# Designing a minibinder against a pyridoxamine 5'-phosphate oxidase domain

A tyrosine on a loop of the target offers a binder both a broad aromatic face and a polar tip, with charged and hydrocarbon side chains nearby. The target is a pyridoxamine 5'-phosphate oxidase N-terminal domain-containing protein from the Parcubacteria group, and the binder is a helical protein of 73 residues. Nothing here is measured: all structures and binding effects are computational predictions.

Target sequence: MDQAALKDIVRTFLNNHRKAVFATTDDQGLPTTSLMLYVIDDELNVYFGTRKSFSKYSQITNQPYVSLSVIEEVLDPLKVVDLRGKAYEIPADQLEEVHAFFKSKNTSKYYVEGAEDFVMFKMSPDFIRWLDAESGELQIVNVHEVA

Starting binder: SLKEAKDDVDDLLMQYDLTAEESFTIYEDFQELLKIAEKNKDNNYYLVIEVIIYILEGGEFSPEIYIEYKKRS

Co-folded model of the target and the binder:
């Protein structure tokens, strides 16, 4: 499968899902997991929000390399996108614009945006992997070439 | 709708500092509440969401809590 077609498949899959298993590193250097809502842009950058008072915030700011796994939960067939990279906090003067983008793709009435300490992150993946158990193929997306 | 209720639970979980395990425990409670709502022929999931909020705020799940909330509606 060529890279353009692979990127289209991954983009479509990620746009049809809204949550991931999210892996961060705790203050002892150990992996920990939580669930995280996300959206992507057309370039496969990942956006997500949290609060400064939450464990995820201090974990990311202390060690910014994170991983996400988005899994088709039906498991017939199993489909997974794994992404990893460094997450960077969205500057305060861009937060409103990025939050509006997030909401345009993930309309929610209970998300954390009402909190005084609400923040968002952007992660540009340095690794993306597609697994489709139906074909038995595991394919690496080339993140250094624009689609 | 059921889709809206699922999305609401996803969203609500983001308002709390939860591990993946804690989140999956809430989803188990949600699935049990959906069964109770079906048995009571409730096709409006508002009560299910209110019970989920009660649990997230530290309440203990039991089928009796659903019935208690139904009496209040």
């Amino acid at each position: 499968m060529d890279q353009a077609a692979l990127k289209d498949i991954v983009r479509t899959f990620l746009n049809n899902h809204r949550k991931a298993v999210f892996a961060t590193t705790d203050d002892q250097g150990l992996p920990t997991t939580s669930l995280m809502l996300y959206v992507i842009d057309d370039e496969l950058n990942v956006y997500f929000g949290t609060r400064k008072s939450f464990s995820k915030y201090s974990q990311i700011t202390n060690q910014p390399y994170v991983s996400l796994s988005v899994i088709e939960e039906v498991l017939d067939p199993l489909k997974v996108v794994d992404l990893r990279g460094k997450a960077y906090e969205i500057p305060a003067d861009q937060l409103e614009e990025v939050h509006a983008f997030f909401k345009s793709k993930n309309t929610s009435k209970y998300y954390v945006e009402g909190a005084e300490d609400f923040v968002m992150f952007k992660m540009s993946p340095d690794f993306i992997r597609w697994l489709d158990a139906e074909s038995g193929e595991l394919q690496i997306v080339n993140v250094h070439e624009v689609a | 709708s059921l889709k809206e209720a699922k999305d609401d639970v996803d969203d609500l979980l983001m308002q709390y500092d939860l591990t993946a395990e804690e989140s999956f425990t809430i989803y188990e409670d949600f699935q049990e509440l959906l069964k109770i709502a079906e048995k009571n022929k409730d096709n409006n999931y508002y009560l299910v969401i209110e019970v989920i909020i009660y649990i997230l705020e530290g309440g203990e799940f039991s089928p009796e809590i659903y019935i208690e909330y139904k009496k209040r509606s």

That tyrosine is the target's Tyr110, and it meets the binder's first and third helices. The loop after the binder's first helix lies against target Phe54 and Ser55, while its second helix crosses the target strand bearing Thr33 to Leu35. Each candidate is compared with the working design, the best so far, which begins as the starting binder. All mutations are in the binder.

## Asp10 to Asn, Asp11 to Gln, Leu12 to Glu

What happens when the first helix trades two acids for amides and a leucine for an acid? The predicted effect is strongly negative. Both aspartates lose salt bridges to target Arg18, and Asp10 also loses its bridge to target Lys19. Gln11 finds a hydrogen bond to target Asn106, but Glu12 only grazes the Tyr110 that leucine rested against. Lost charge pairing and lost packing could both contribute.

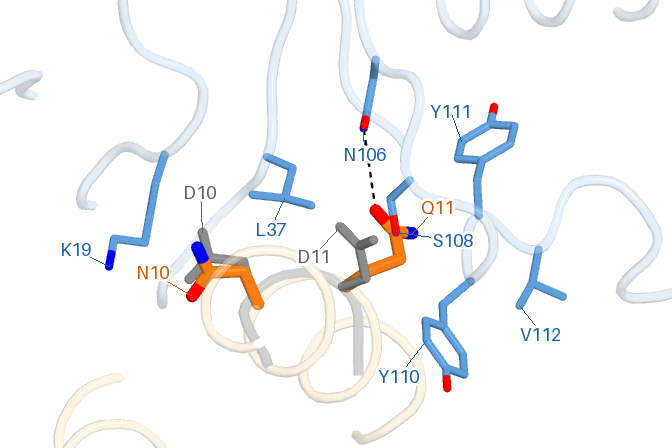
Asp11 to Gln and Asp10 to Asn near target Lys19, Leu37 and Tyr110, with old side chains gray, new ones orange and target residues blue. Each close-up shows one of several predicted models, with close polar atoms joined by dashes; only those that persist from model to model count as bonds in the text.

## Asp7 to Glu, Asp8 to Phe, Gln15 to Tyr

How does the first helix fare with a longer acid and two aromatic rings? The predicted effect is negative. Glu7 still touches target Arg18 but loses the salt bridge, and Phe8 cannot pair with target Lys109 as aspartate did. Both rings lie against target Tyr110, while binder Leu12 loses contact with it. The added bulk apparently fails to repay these losses.

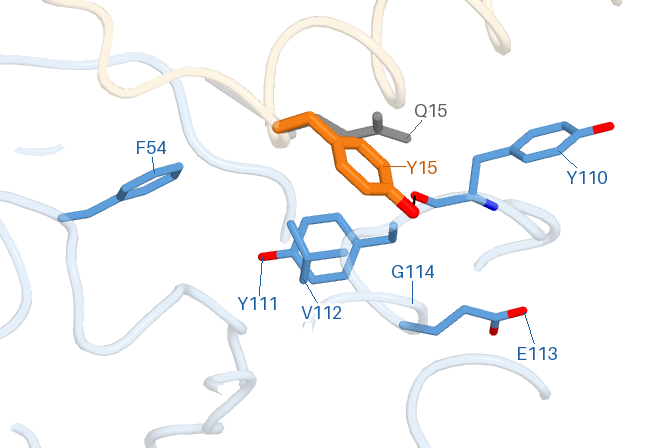
Gln15 to Tyr beside target Phe54, Tyr110 and Val112.

## Ala20 to Leu, Phe24 to Leu, Ile49 to Pro

What comes of two leucines in the second helix and a proline in the third? Here the predicted effect is positive, and this candidate becomes the working design. Leu20 keeps alanine's backbone hydrogen bond to target Thr33 and extends its packing to target Leu35, which position 24 no longer touches. Pro49 stays against target Tyr110, now joined by binder Ile53. A snugger hydrophobic fit is plausible, though no single mutation can take the credit.

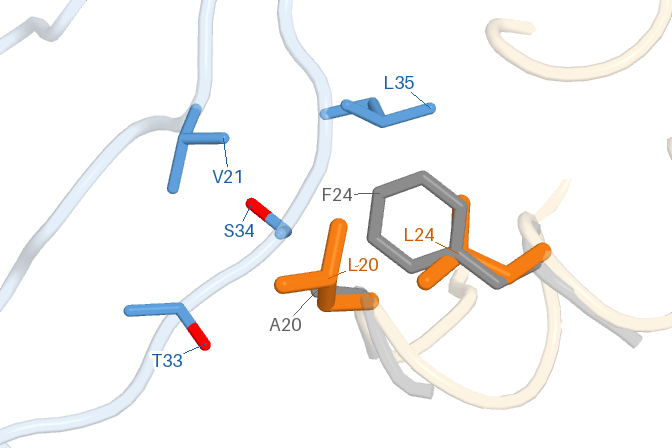
Ala20 to Leu and Phe24 to Leu by target Val21, Thr33, Ser34 and Leu35.

## Asp10 to Arg, Leu20 to Lys

Where does a positive charge in each of the first two helices lead? To a large negative predicted effect, with no reliable model of the complex. Asp10 paired with target Arg18 and Lys19, which would be expected to repel arginine. Lys20 also brings charge to where leucine met target Leu35, so either mutation could be responsible.

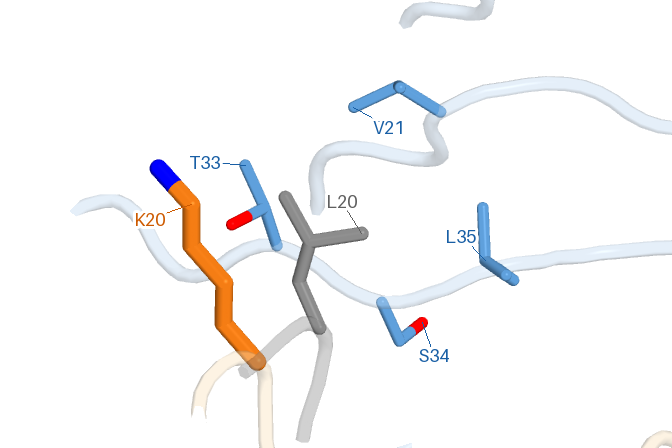
Leu20 to Lys, overlaid on the working design's pose, near target Thr33, Ser34 and Leu35.

## Asp7 to Ile, Ile55 to Val

What do branched hydrocarbon replacements in the first and third helices do? The predicted effect is neutral, and neither is kept. Ile7 gives up the salt bridge to target Arg18 but still leans on that residue, suggesting that this particular charge pair is dispensable. Binder position 55 has no lasting target contact in either form.

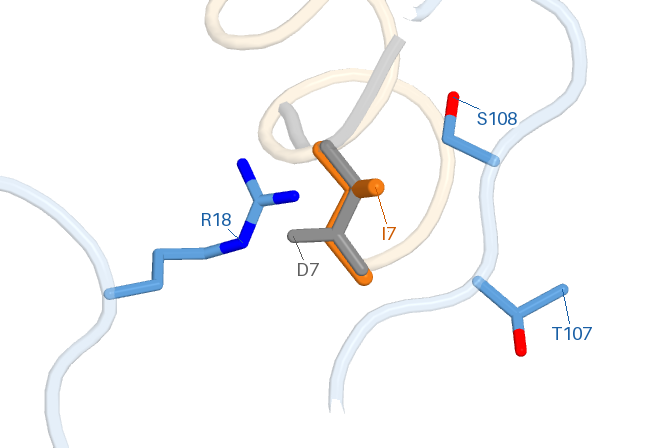
Asp7 to Ile beside target Arg18, Thr107 and Ser108.

## Asp17 to Ser, Tyr27 to Leu

How do smaller side chains fare in the loop and second helix? The predicted effect is sharply negative, and the binder's placement becomes uncertain. Asp17 hydrogen-bonded to both the backbone and side chain of target Ser55, while Tyr27 lay against target Lys19 and Leu35. The shorter replacements may fall short of these partners.

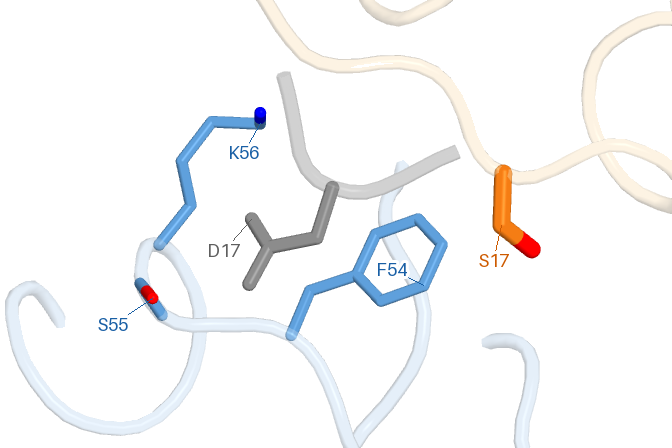
Asp17 to Ser, superimposed on the working design's pose, by target Phe54, Ser55 and Lys56.

## Asp8 to Tyr, Leu12 to Arg, Asp17 to Ala

What if the first helix gains bulk while the loop loses an acid? A strongly negative effect is predicted. Tyr8 and Arg12 remain against target Tyr110, but the hydrogen bond from position 8 to target Ser108 disappears. Ala17 still touches target Phe54, yet a methyl group cannot accept hydrogen bonds from target Ser55. These polar losses may explain the decline.

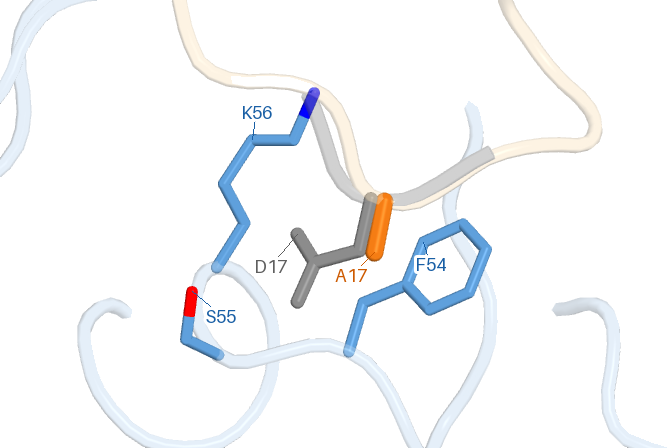
Asp17 to Ala near target Phe54, Ser55 and Lys56.

## Asp17 to His, Tyr27 to Glu, Pro49 to Tyr

What follows from changing the loop and the last two helices together? The predicted effect is heavily negative, and no convincing complex emerges. Histidine lacks the carboxylate that engaged target Ser55, glutamate lacks the ring that covered target Leu35, and tyrosine needs more room than proline beside target Tyr110. Their separate costs are unknown.

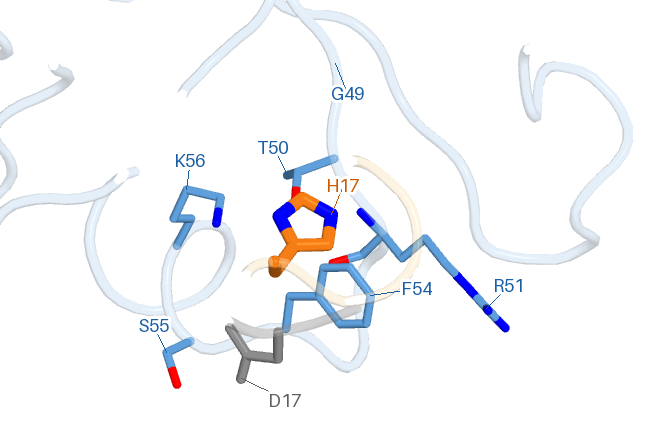
Asp17 to His, placed on the working design's pose, near target Arg51, Phe54, Ser55 and Lys56.

## Leu12 to Asn, Tyr16 to Met, Thr19 to Ser

How does the binder respond to an amide in the first helix and two smaller loop residues? With a large negative predicted effect. Asn12, like glutamate earlier, hardly reaches target Tyr110, pointing to a need for hydrocarbon surface there. The loop residues only brush target Phe54, Thr33 and Ser34 before and after, so contacts say little about their part.

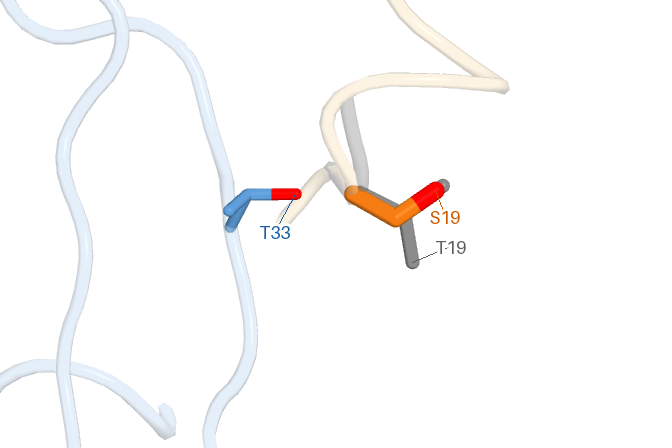
The binder's Thr19 to Ser beside target Thr33.

## Asp8 to Trp, Asp17 to Trp

What does tryptophan do in the first helix and the loop? Its predicted effect is strongly negative, leaving no trustworthy binding position. The aspartates hydrogen-bonded to target Ser108 and Ser55, respectively. A large indole cannot accept those bonds as a carboxylate does, and may also crowd the interface.

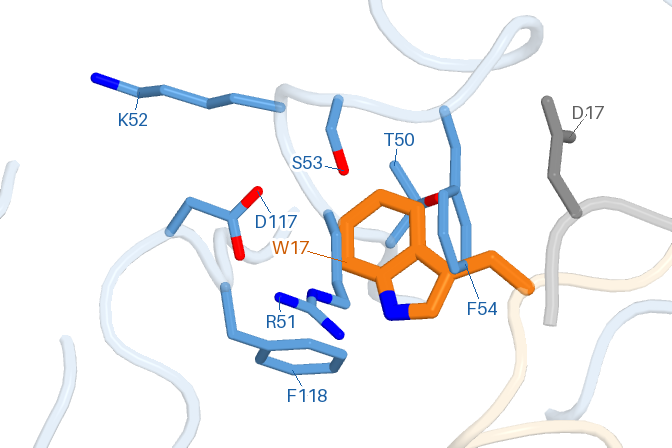
Asp17 to Trp, overlaid on the working design's pose, near target Arg51, Phe54 and Phe118.

## Asp17 to Ser, Pro49 to Gly

How does serine in the loop fare alongside glycine in the third helix? The prediction is a large negative effect. Ser17 touches target Phe54 but loses the hydrogen bonds to target Ser55, so a hydroxyl seems a poor substitute for the acid. Gly49, lacking a side chain, scarcely meets target Tyr110 and may add to the cost.

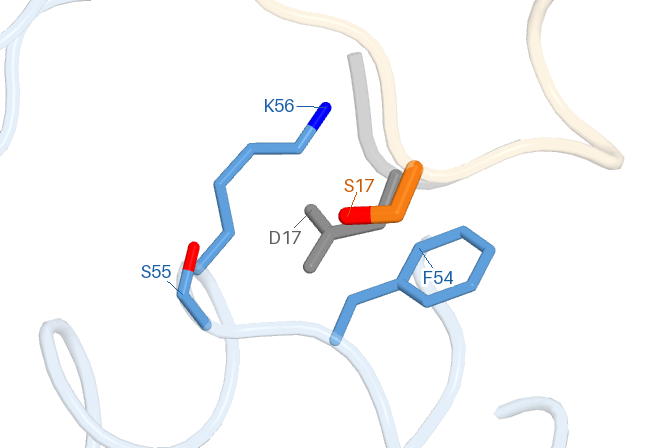
Asp17 to Ser with target Phe54, Ser55 and Lys56.

## Asp10 to His, Asp11 to Ala, Leu12 to Ile

What results from histidine, alanine and isoleucine in a row on the first helix? The predicted effect is steeply negative. Ile12 and Ala11 still contact target Tyr110, but the salt bridges from positions 10 and 11 vanish. His10 merely rests against target Arg18 and Leu37. Binder Asp17 also loses its bond to the target's Ser55 side chain, hinting at a wider shift.

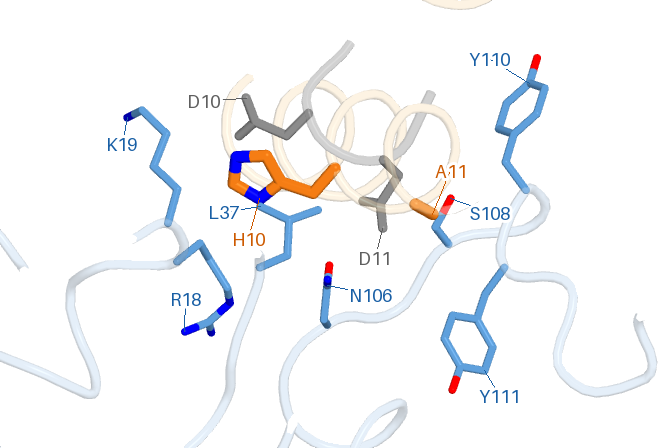
Asp11 to Ala and Asp10 to His among target Arg18, Lys19, Leu37 and Tyr110.

## Asp7 to Ile, Asp11 to Leu

What happens when two acids of the first helix become hydrophobic? The predicted effect is positive, making this the working design. Both positions surrender salt bridges to target Arg18, while binder Asp10 keeps its own. Both new side chains reach target Asn106, and Leu11 nestles against target Tyr110 and Tyr111, whose rings suit hydrocarbon. Binder Met14 shifts from the strand around target Leu37 toward target Gly49 and Phe102. Since Ile7 appeared in a neutral candidate, Leu11 is the likelier contributor, though it is never tested alone.

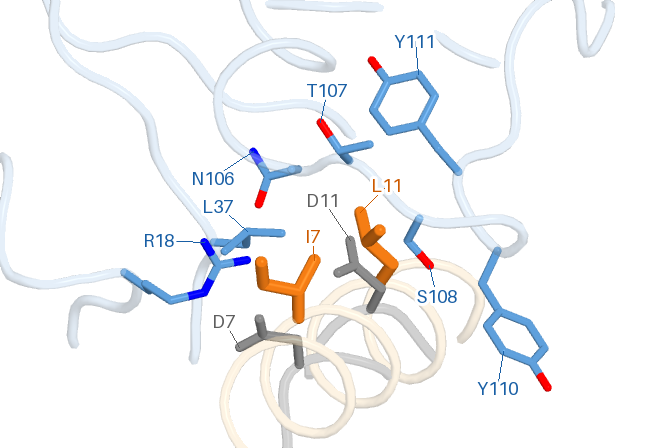
Asp11 to Leu and Asp7 to Ile near target Arg18, Asn106, Tyr110 and Tyr111.

## Asp8 to Glu, Asp17 to Val

What of a longer acid in the first helix and valine in the loop? The predicted effect is very negative, and the model cannot place the binder with confidence. Asp17 by now has a salt bridge to target Lys56 as well as its bonds to target Ser55, and valine's side chain can supply none of these. Glu8 keeps its charge but may sit differently against target Ser108.

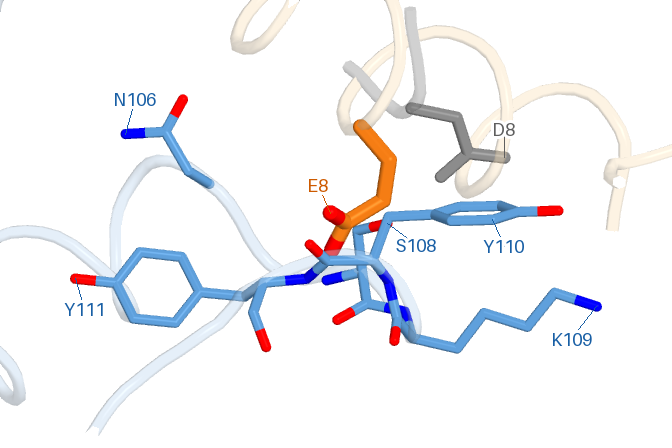
Asp8 to Glu, superimposed on the working design's pose, by target Ser108, Lys109 and Tyr110.

## Leu11 to Glu, Gln15 to Arg

How does the first helix take a pair of opposite charges? A large negative effect is predicted. Glu11 restores a salt bridge to target Arg18 but loses leucine's contacts with target Asn106 and Tyr111. Arg15 turns to target Tyr110, dropping glutamine's current hydrogen bond to target Arg51 and its contact with target Val112. Regaining a salt bridge does not guarantee a better prediction.

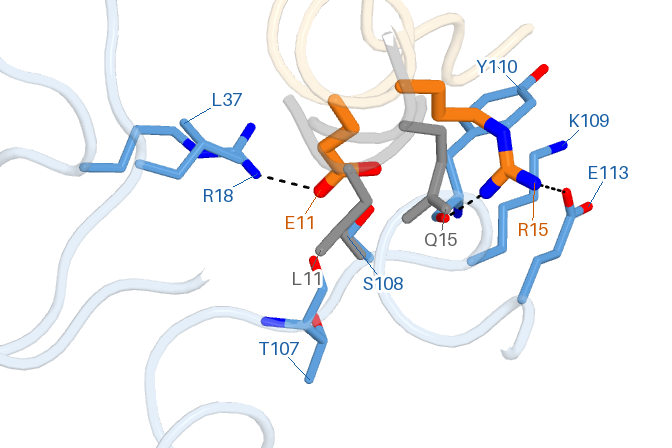
Leu11 to Glu and Gln15 to Arg near target Arg18, Ser108 and Tyr110.

## Asp29 to Lys, Lys41 to Gly

What does a charge reversal in the second helix do, together with glycine in the following loop? The predicted effect is negligible, and the working design stands. Neither position holds a steady target contact before or after, which probably explains the tolerance.

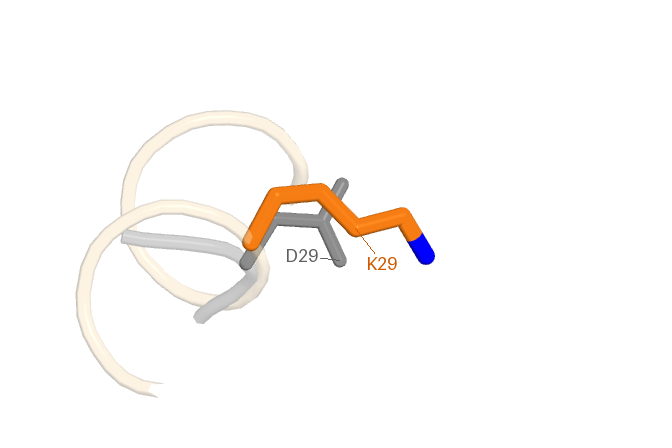
Asp29 to Lys, with no target residue close enough to be drawn.

## The final design and what the target wants

The best design overall combines Ala20 to Leu, Phe24 to Leu and Ile49 to Pro with Asp7 to Ile and Asp11 to Leu. It is predicted to bind better than the starting binder, with a confidently modelled interface.

Final binder: SLKEAKIDVDLLLMQYDLTLEESLTIYEDFQELLKIAEKNKDNNYYLVPEVIIYILEGGEFSPEIYIEYKKRS

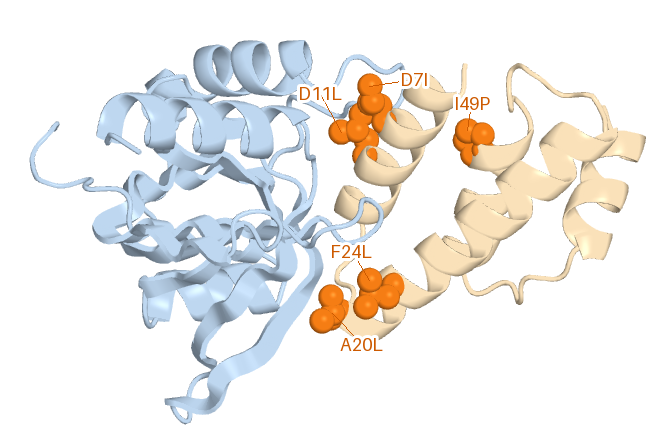
The final complex, with the target pale blue, the binder pale orange and side chains that differ from the start as orange spheres.

The predictions favor hydrophobic packing around target Tyr110, supplied by binder Leu11, Leu12 and Pro49, with Ile7 tolerated beside target Arg18. They also favor binder Leu20 and Tyr27 across target Leu35. Binder Met14 sits against target Phe102 and Phe118, but no alternative is tested.

They favor acids at particular places: binder Asp10 facing target Arg18 and Lys19, and binder Asp17 engaging target Ser55 and Lys56. Every candidate replacing either has a strongly negative predicted effect, although other mutations always come along. Binder Asp8 and Gln15 add hydrogen bonds to target Ser108 and Arg51, and appear worth keeping.

On the same evidence, the predictions argue against removing the acids at binder positions 10 and 17, against polar side chains at 12, against aromatic bulk at 8, and against exchanging the leucines at 11 and 20 for charged residues.